Improving a Nanobody Against a DUF4124 Domain-Containing Protein, One Mutant at a Time

The target is a DUF4124 domain-containing protein from Massilia glaciei.

Target sequence: MKKMLLLCLISMSGFASAADYQCKVYCQSGTTTVTVKADSKEDAAAKVDQQGDQICKNDSKGSASKETMRPEQCSRN

First parent sequence, a nanobody numbered straight along the chain: QVQLQESGGGLVEAGGSLRLSCLGSGLGVPVPIMGWFRQAPGKEREFVASIHELFEIINYADSVKGRFTISRDNAKNTVYLQMSSLKPEDTAVYYCAGANSSYYDVWGQGTQVTVSS

Structure prediction before any mutation:
Amino acid sequence: MKKMLLLCLISMSGFASAADYQCKVYCQSGTTTVTVKADSKEDAAAKVDQQGDQICKNDSKGSASKETMRPEQCSRN
Amino acid sequence: QVQLQESGGGLVEAGGSLRLSCLGSGLGVPVPIMGWFRQAPGKEREFVASIHELFEIINYADSVKGRFTISRDNAKNTVYLQMSSLKPEDTAVYYCAGANSSYYDVWGQGTQVTVSS
């Protein structure tokens, strides 16, 4: 009896762990680049938007608002 | 309420490595945004790195990018700064800081890092 257990191709596409994305963020105070773990550039941009203006508060007291992200501002490392 | 305590500073030769730790304690831990800043004698305090709790969004100053790594251990309420390829110009007092709802308003006492040539 030969085992014909064909190794089920483990679908790697469904188990991609989050990758590091670098995102350019346009703050009122200037441009900054951040890293976020995400599943796609769309996901990375959404996470940066959800974090909000706090991303722009590196060295100033007060508001430093950010522009809404576009996915093309993020790229996989 | 929130207290931050740095550790791990010291004297290291150029090209060396050092790991700083920032232990958070008290009510309001973990703080949503944790950062590292440094101040060299006669200079203004400058931003080094930050890590955000919600999605672990990380930012580095250009001067340290590629050499320093910020990370967090939520189980220990500790934020780390792994410093590598150290240069004499990295010599400074390093401060851990936290931001809850506004700009960084919680600060540690600082830890001295001295990089000799």

All structures here are computed models, and every statement about binding is a prediction, not a laboratory result.

1. The first mutant carries F to I at position 55, in CDR2. In the parent sequence, F55 lies against K47 and Q50 of the target. The mutant ranks worse, so the parent stays as it was. The model gives I55 no placement that can be trusted, so its new contacts can't be described. A likely reason is the loss of the aromatic ring: isoleucine is greasy too, but it lacks the broad, flat surface that phenylalanine can lay over the long side chains of a lysine and a glutamine.

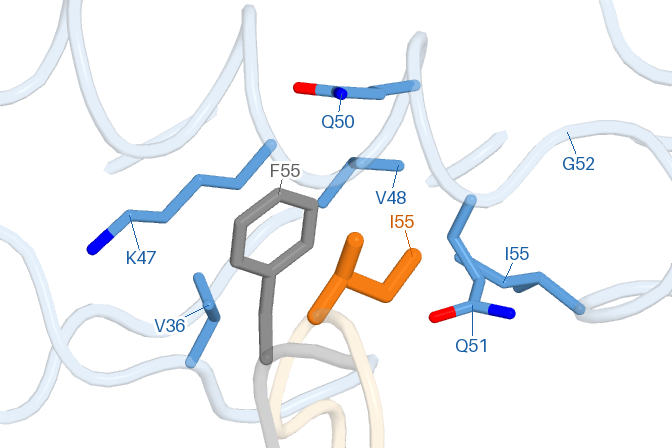
F55I, with the variant laid onto the earlier design's pose: old side chain in gray, new one in orange, and target residues including K47, Q50 and Q51 in blue. Dashes in these pictures mark polar contacts in a single prediction; only those that persist from model to model count as bonds in the text.

2. The next mutation is Y to N at position 103, in CDR3. The tyrosine rests on the target's K57, S60 and K61. With asparagine in its place, the mutant is predicted to bind better, and it becomes the new parent sequence. N103 makes only light contact with K57, S60, K61 and G62, while the backbone of its neighbor S102 gains a hydrogen bond to the target's Q54. Perhaps a compact polar side chain suits this polar, lysine-bearing surface better than a bulky ring, and leaves the loop freer to settle.

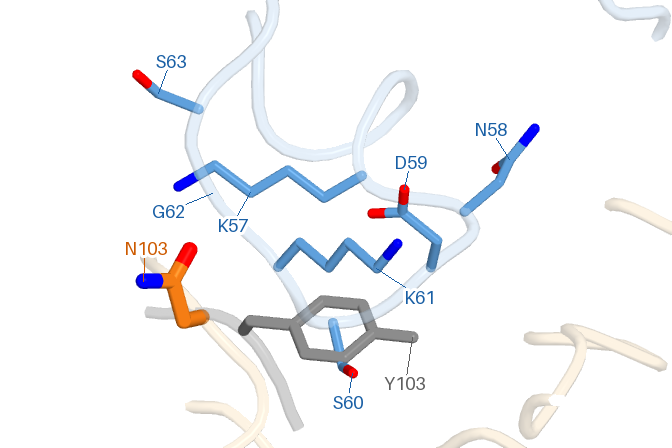
Y103N, shown with target residues including K57, S60, K61 and G62.

3. The same position changes again, now N to Q at position 103. In the current parent, N103 lightly touches the target's K57, S60, K61 and G62. The mutant is inferior by the score, and N103 is kept. Q103 holds no steady contact with the target. Glutamine has the same amide group as asparagine on a longer, more flexible arm, so the extra length and freedom may be what costs it here.

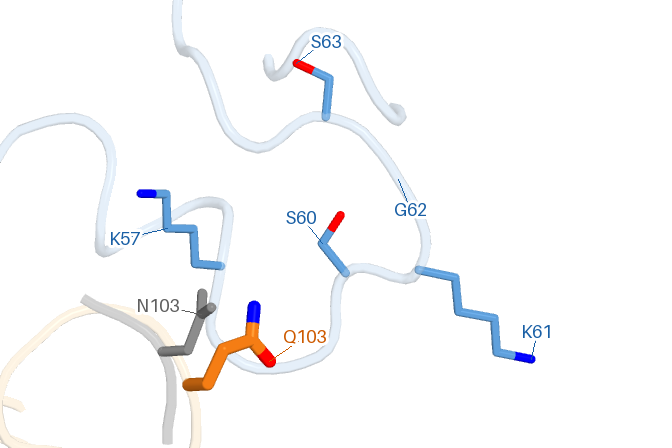
N103Q, shown with target residues including K57, S60, K61 and G62.

4. In CDR2, I becomes K at position 57. I57 sits among V34, V36, V48, Q51 and I55 of the target, a mostly hydrophobic setting. The mutation is predicted to be severely damaging, and the parent is unchanged. K57 of the binder has no reliable placement in the model. The probable cause is charge: a lysine side chain pays a high price for giving up water to sit among valines and isoleucine.

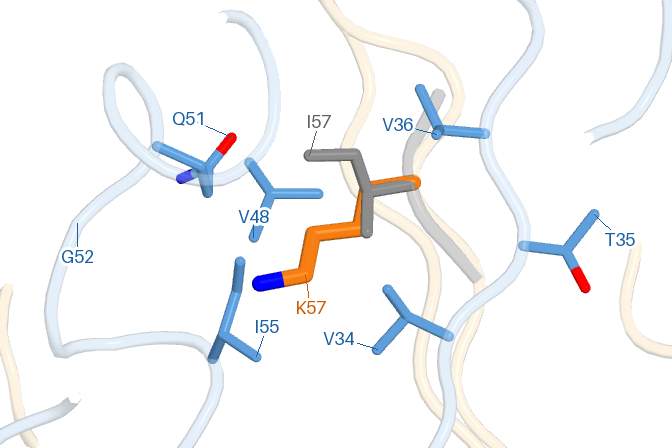
I57K, with the variant laid onto the earlier design's pose, beside target residues including V34, V36, V48, Q51 and I55.

5. Back in CDR3, the mutation is Y to N at position 104, next door to the site where asparagine is already present. Y104 makes only light contact with the target's Q54, K57 and S60. The mutant is a far poorer predicted binder, and Y104 remains. N104 can't be placed with confidence. Asparagine lacks the tyrosine's large aromatic ring, which may matter, but such light contacts don't account for so large a drop.

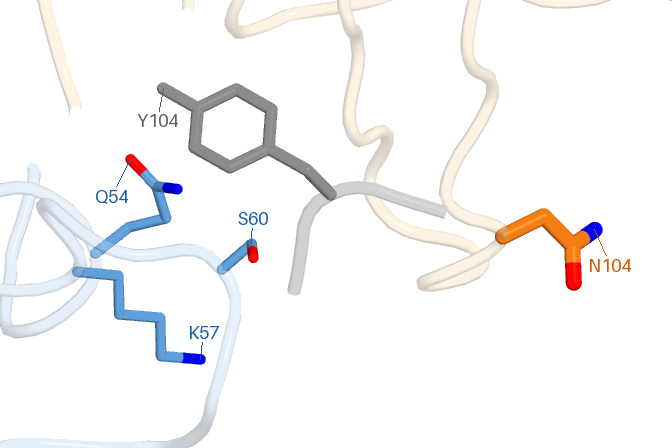
Y104N, with the variant laid onto the earlier design's pose, beside Q54, K57 and S60 of the target.

6. A gentler change comes at position 57: I to V. The isoleucine still lies against V34, V36, V48, Q51 and I55 of the target. Even so, this mutant ranks far worse, and the parent keeps I57. The model offers no dependable position for V57. Valine is just as hydrophobic in character but one carbon shorter, so it may fill the space among these target residues less completely. The size of the fall is still surprising for so small a change.

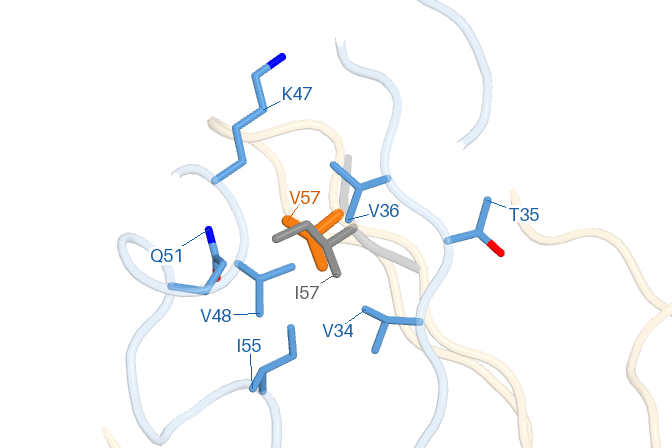
I57V, shown with target residues including V34, V36, V48, Q51 and I55.

7. At position 102, in CDR3, S becomes H. The contribution of S102 comes from its backbone, which hydrogen-bonds to the target's Q54. The mutation is predicted to be tolerated, with essentially no change in rank, so the parent sequence stays in place. H102 now rests against K57 of the target, and the backbone hydrogen bond to Q54 is no longer seen. One contact replacing another could explain the even result.

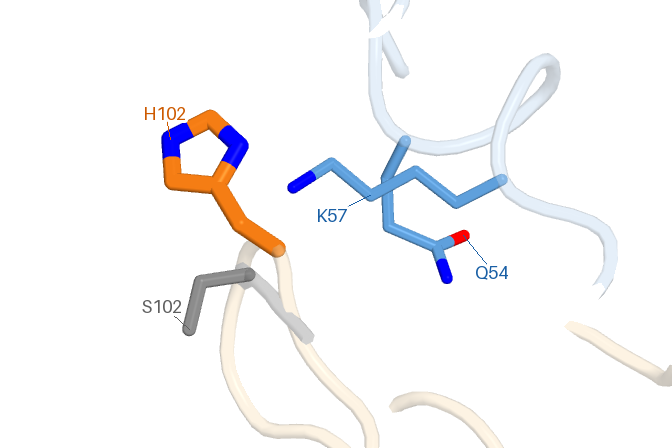
S102H, shown with Q54 and K57 of the target.

8. The mutation here is D to Y at position 105, near the end of CDR3. D105 has no steady contact with the target. The mutant ranks better and becomes the new parent sequence. Y105 doesn't steadily touch the target either. The changes appear elsewhere: the backbone of F55 now hydrogen-bonds with the backbone of the target's K37, while H52 no longer lies against I55 and the S102 backbone loses its bond to Q54. With gains and losses mixed, the contacts don't explain the improvement. An indirect effect on the shape of the binder is possible, but unproven.

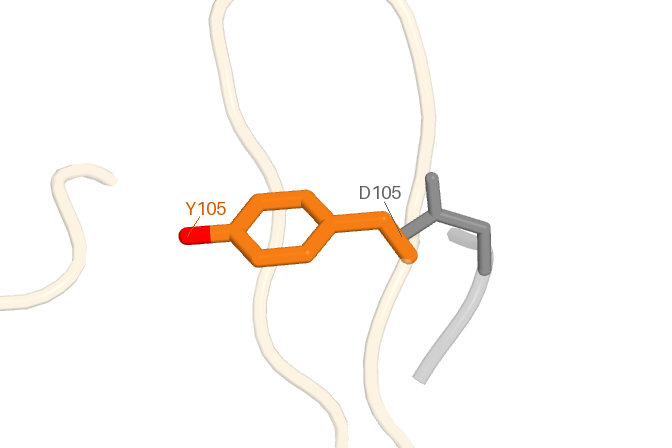
D105Y, with no target residue close enough to be drawn.

9. Two CDR2 mutations arrive together: H to F at position 52 and N to I at position 59. H52 hydrogen-bonds to the target's Q51 and lies against it, while N59 hydrogen-bonds to T32 and lies against V34. The double mutant is a better predicted binder, and both mutations carry forward in the new parent sequence. F52 now covers Q54 and I55, and I59 reaches V34, I55 and N58. S50 and Y104 of the binder each gain a hydrogen bond to N58. In exchange, F37 of the binder leaves D59, I57 leaves V48, and the S102 backbone gives up a hydrogen bond to K57. The likely gain is hydrophobic surface meeting V34 and I55, but the two mutations can't be credited separately.

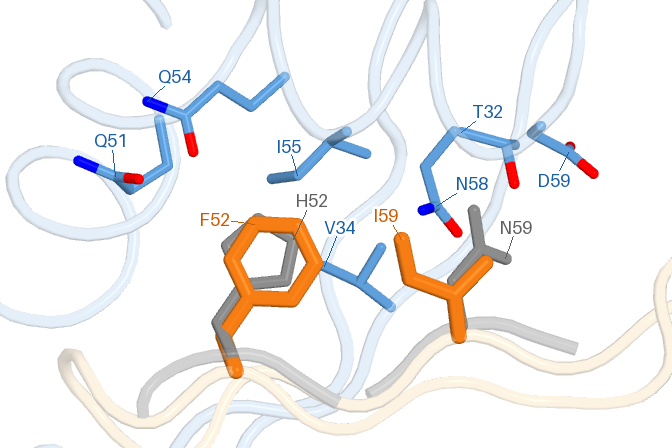
H52F and N59I, shown with target residues including V34, Q51, Q54, I55 and N58.

10. Another pair follows in CDR2: L to K at position 54 and F to V at position 55. L54 rests on the target's Q51. F55 lies against K47, Q50 and Q51, and its backbone pairs with that of K37. Together the mutations are predicted to be highly damaging, and neither is kept. K54 finds no steady contact, and V55 only grazes V36, Q50 and Q51. The hydrogen bonds from S50 and Y104 to N58 also disappear. Both positions lose hydrophobic surface, a plausible cause, but this pair alone doesn't show which mutation does the harm.

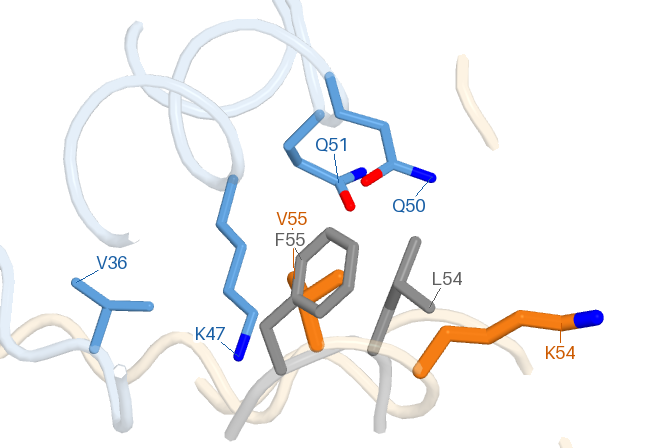
L54K and F55V, shown with V36, K47, Q50 and Q51 of the target.

11. At position 58, in CDR2, I becomes F. I58 meets the target through its backbone, which hydrogen-bonds with the backbone of T35. The mutant ranks worse, so I58 stays. Yet the backbone bond survives, and F58 adds contact with T35 and K37. The backbone of E56 also pairs with that of K37, and I57 regains V48. More contact has not meant a better score, and the contacts don't say why. One possibility is that the larger side chain fits only at some cost to the surrounding structure.

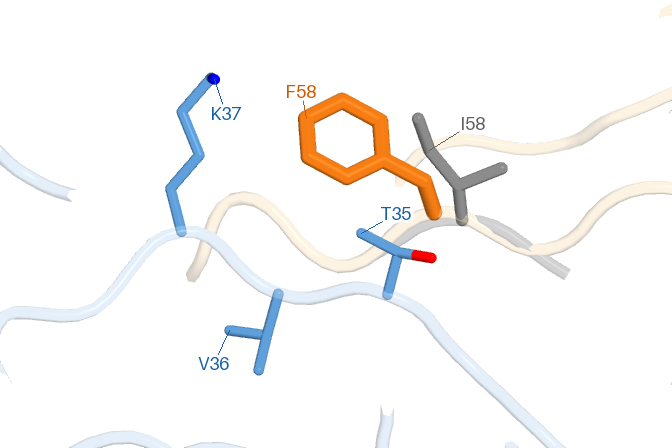
I58F, shown with T35, V36 and K37 of the target.

12. F to I at position 55 returns, this time in the improved parent. F55 now touches K47, Q50 and Q51 of the target, and its backbone bonds with that of K37. The mutant is far inferior by the score, and the phenylalanine is retained. As before, I55 has no trustworthy placement. The result agrees with the earlier inference that a branched aliphatic side chain can't replace the aromatic ring, and the predicted penalty is larger in this parent.

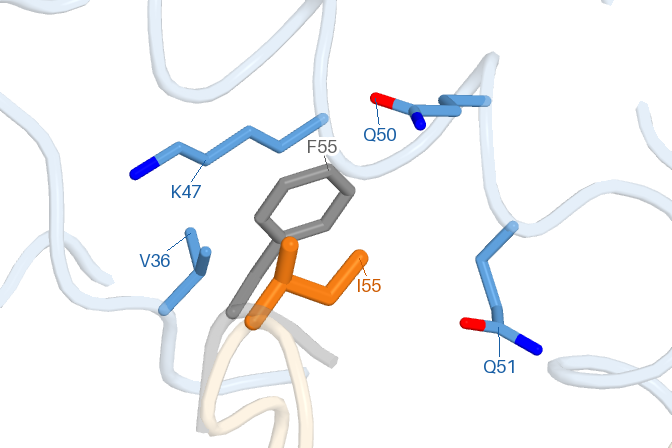
F55I in the later parent, shown with V36, K47, Q50 and Q51 of the target.

13. In CDR3, Y becomes E at position 104. In this parent Y104 both hydrogen-bonds to the target's N58 and lies against it. The mutant is predicted to bind worse, and the parent doesn't change. E104 keeps no steady contact with the target. Glutamate can form hydrogen bonds, but it has no aromatic ring and carries a negative charge, so losing the ring's surface is a reasonable explanation, one that also fits the earlier asparagine mutant.

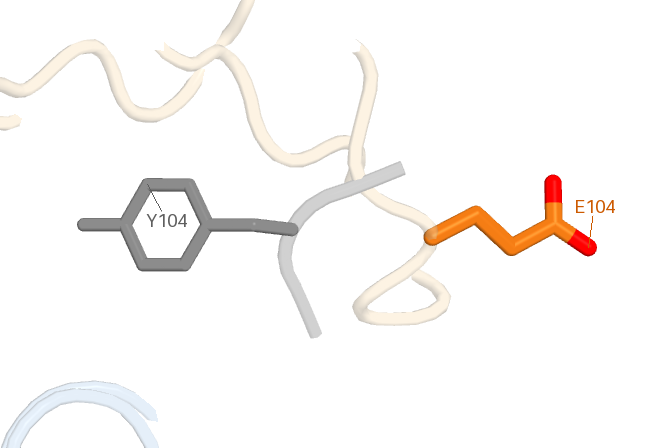
Y104E, with the old binder laid onto the new pose and no target residue close enough to be drawn.

14. Now F to V at position 55 is tested by itself. F55 has the same partners as before: K47, Q50 and Q51 through its side chain, and K37 through its backbone. The mutant ranks far worse, and F55 stays. V55 makes only slight contact with V36, K47, Q50 and Q51. F37 returns to D59 and I57 to V48, but S50 and Y104 lose their hydrogen bonds to N58. Valine is probably too small to cover what the phenylalanine covers. This single mutant shows that F55V is enough for a large predicted loss, while the effect of L54K remains unknown.

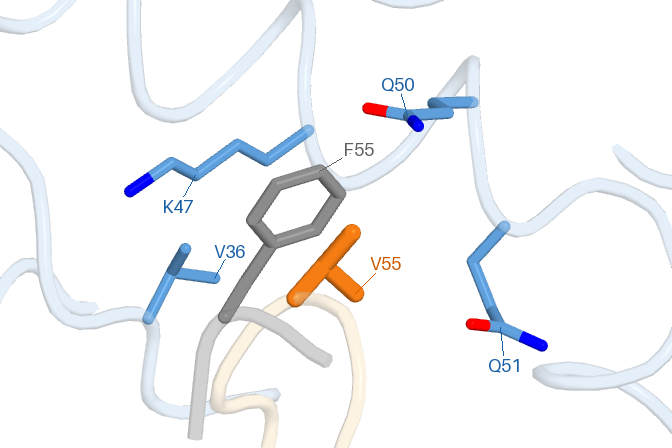
F55V, shown with V36, K47, Q50 and Q51 of the target.

15. The next mutant combines V to F at position 31, in CDR1, with I to L at position 57. V31 has no steady contact with the target; I57 lies against V34, V36, Q51 and I55. The pair is predicted to be strongly damaging, and both original residues remain. Neither F31 nor L57 is placed with confidence. Leucine matches isoleucine in size but branches differently, so a poorer fit at position 57 could contribute. F31 could be responsible too, and nothing here separates them.

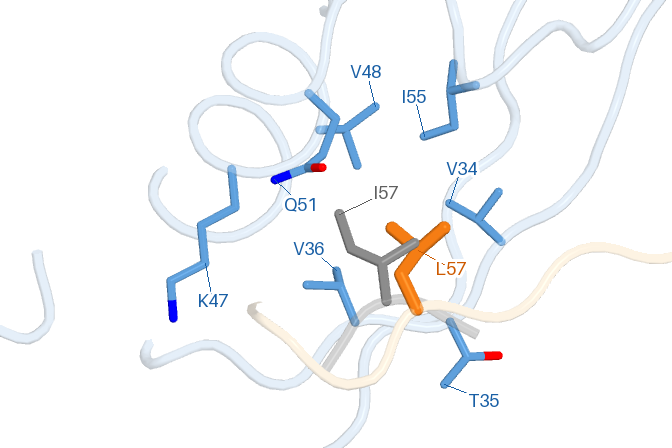
I57L, shown with target residues including V34, V36, V48, Q51 and I55.

16. Position 58 changes once more, from I to W. I58 still offers the target its backbone hydrogen bond with T35. The mutant is a much poorer predicted binder, and the parent keeps I58. W58 retains that bond and spreads over D20, T35, V36 and K37, while E56 gains backbone pairing with K37 and I57 touches V48 again. The added contacts don't explain the loss. Excess bulk is a fair suspicion, since tryptophan is larger than phenylalanine and falls further.

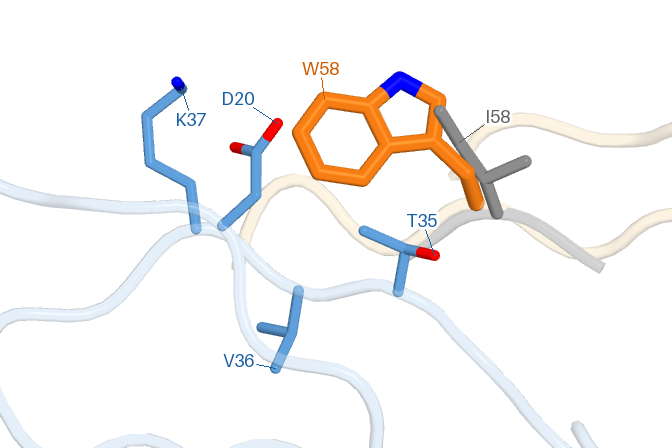
I58W, shown with D20, T35, V36 and K37 of the target.

17. The last mutant joins E to Q at position 56, in CDR2, with S to L at position 101, in CDR3. E56 rests on the target's K37, and S101 lightly touches Q54. The pair makes practically no difference to the ranking, so the parent is left alone. Q56 still covers K37, L101 brushes Q50, Q51 and Q54, and I57 loses its contact with V34. Glutamine is close to glutamate in size, which may be why the K37 contact persists without the charge. Small opposing effects from the two mutations could also be hidden in the total.

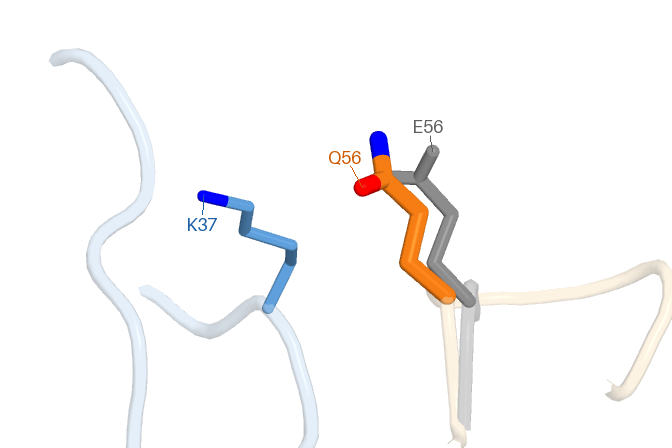
E56Q, shown with K37 of the target.

The best design is therefore the parent sequence established by the H52F and N59I double mutant. It also carries Y103N and D105Y, and it ranks far better than the first parent, although its modelled interface earns only moderate confidence.

Final sequence: QVQLQESGGGLVEAGGSLRLSCLGSGLGVPVPIMGWFRQAPGKEREFVASIFELFEIIIYADSVKGRFTISRDNAKNTVYLQMSSLKPEDTAVYYCAGANSSNYYVWGQGTQVTVSS

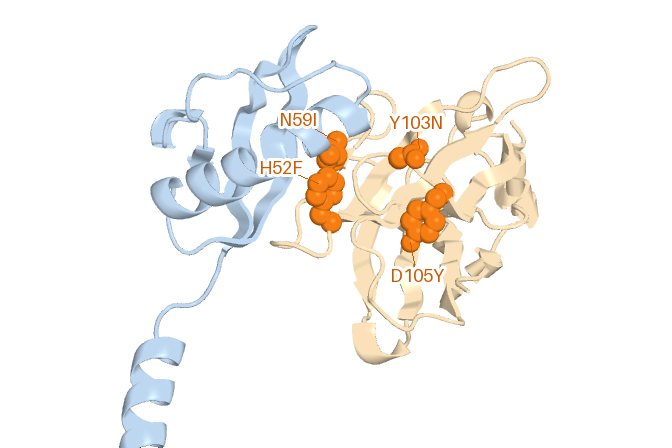
The whole final complex, with the target in pale blue, the binder in pale orange, and the side chains that differ from the start as orange spheres.

What this target wants from a binder, as far as the predictions go, is a well-fitted hydrophobic CDR2. Its center is position 57, which faces V34, V36, Q51 and I55 of the target. Isoleucine is favored there: lysine and even valine are predicted to be far worse, and leucine fares badly too, though only alongside V31F. Position 55 favors phenylalanine over K47, Q50 and Q51, and both isoleucine and valine fall short. Position 58 favors isoleucine, whose backbone pairs with T35; larger aromatic residues add contacts but lose rank.

Hydrophobic side chains at positions 52 and 59 are favored near V34 and I55, with the caution that phenylalanine and isoleucine were introduced there together. In CDR3, position 104 favors tyrosine, which meets N58 in the final model, over asparagine or glutamate. Position 103 favors compact asparagine over tyrosine or the longer glutamine. Tyrosine beats aspartate at position 105, for reasons the contacts don't reveal. Histidine at position 102 looks neutral, as does the combined change at positions 56 and 101.

The predictions advise against placing charge in the hydrophobic center, trimming the side chains that fill it, or adding bulk at position 58. They also carry a broader lesson: more contacts don't guarantee a better design, and a helpful mutation need not touch the target at all.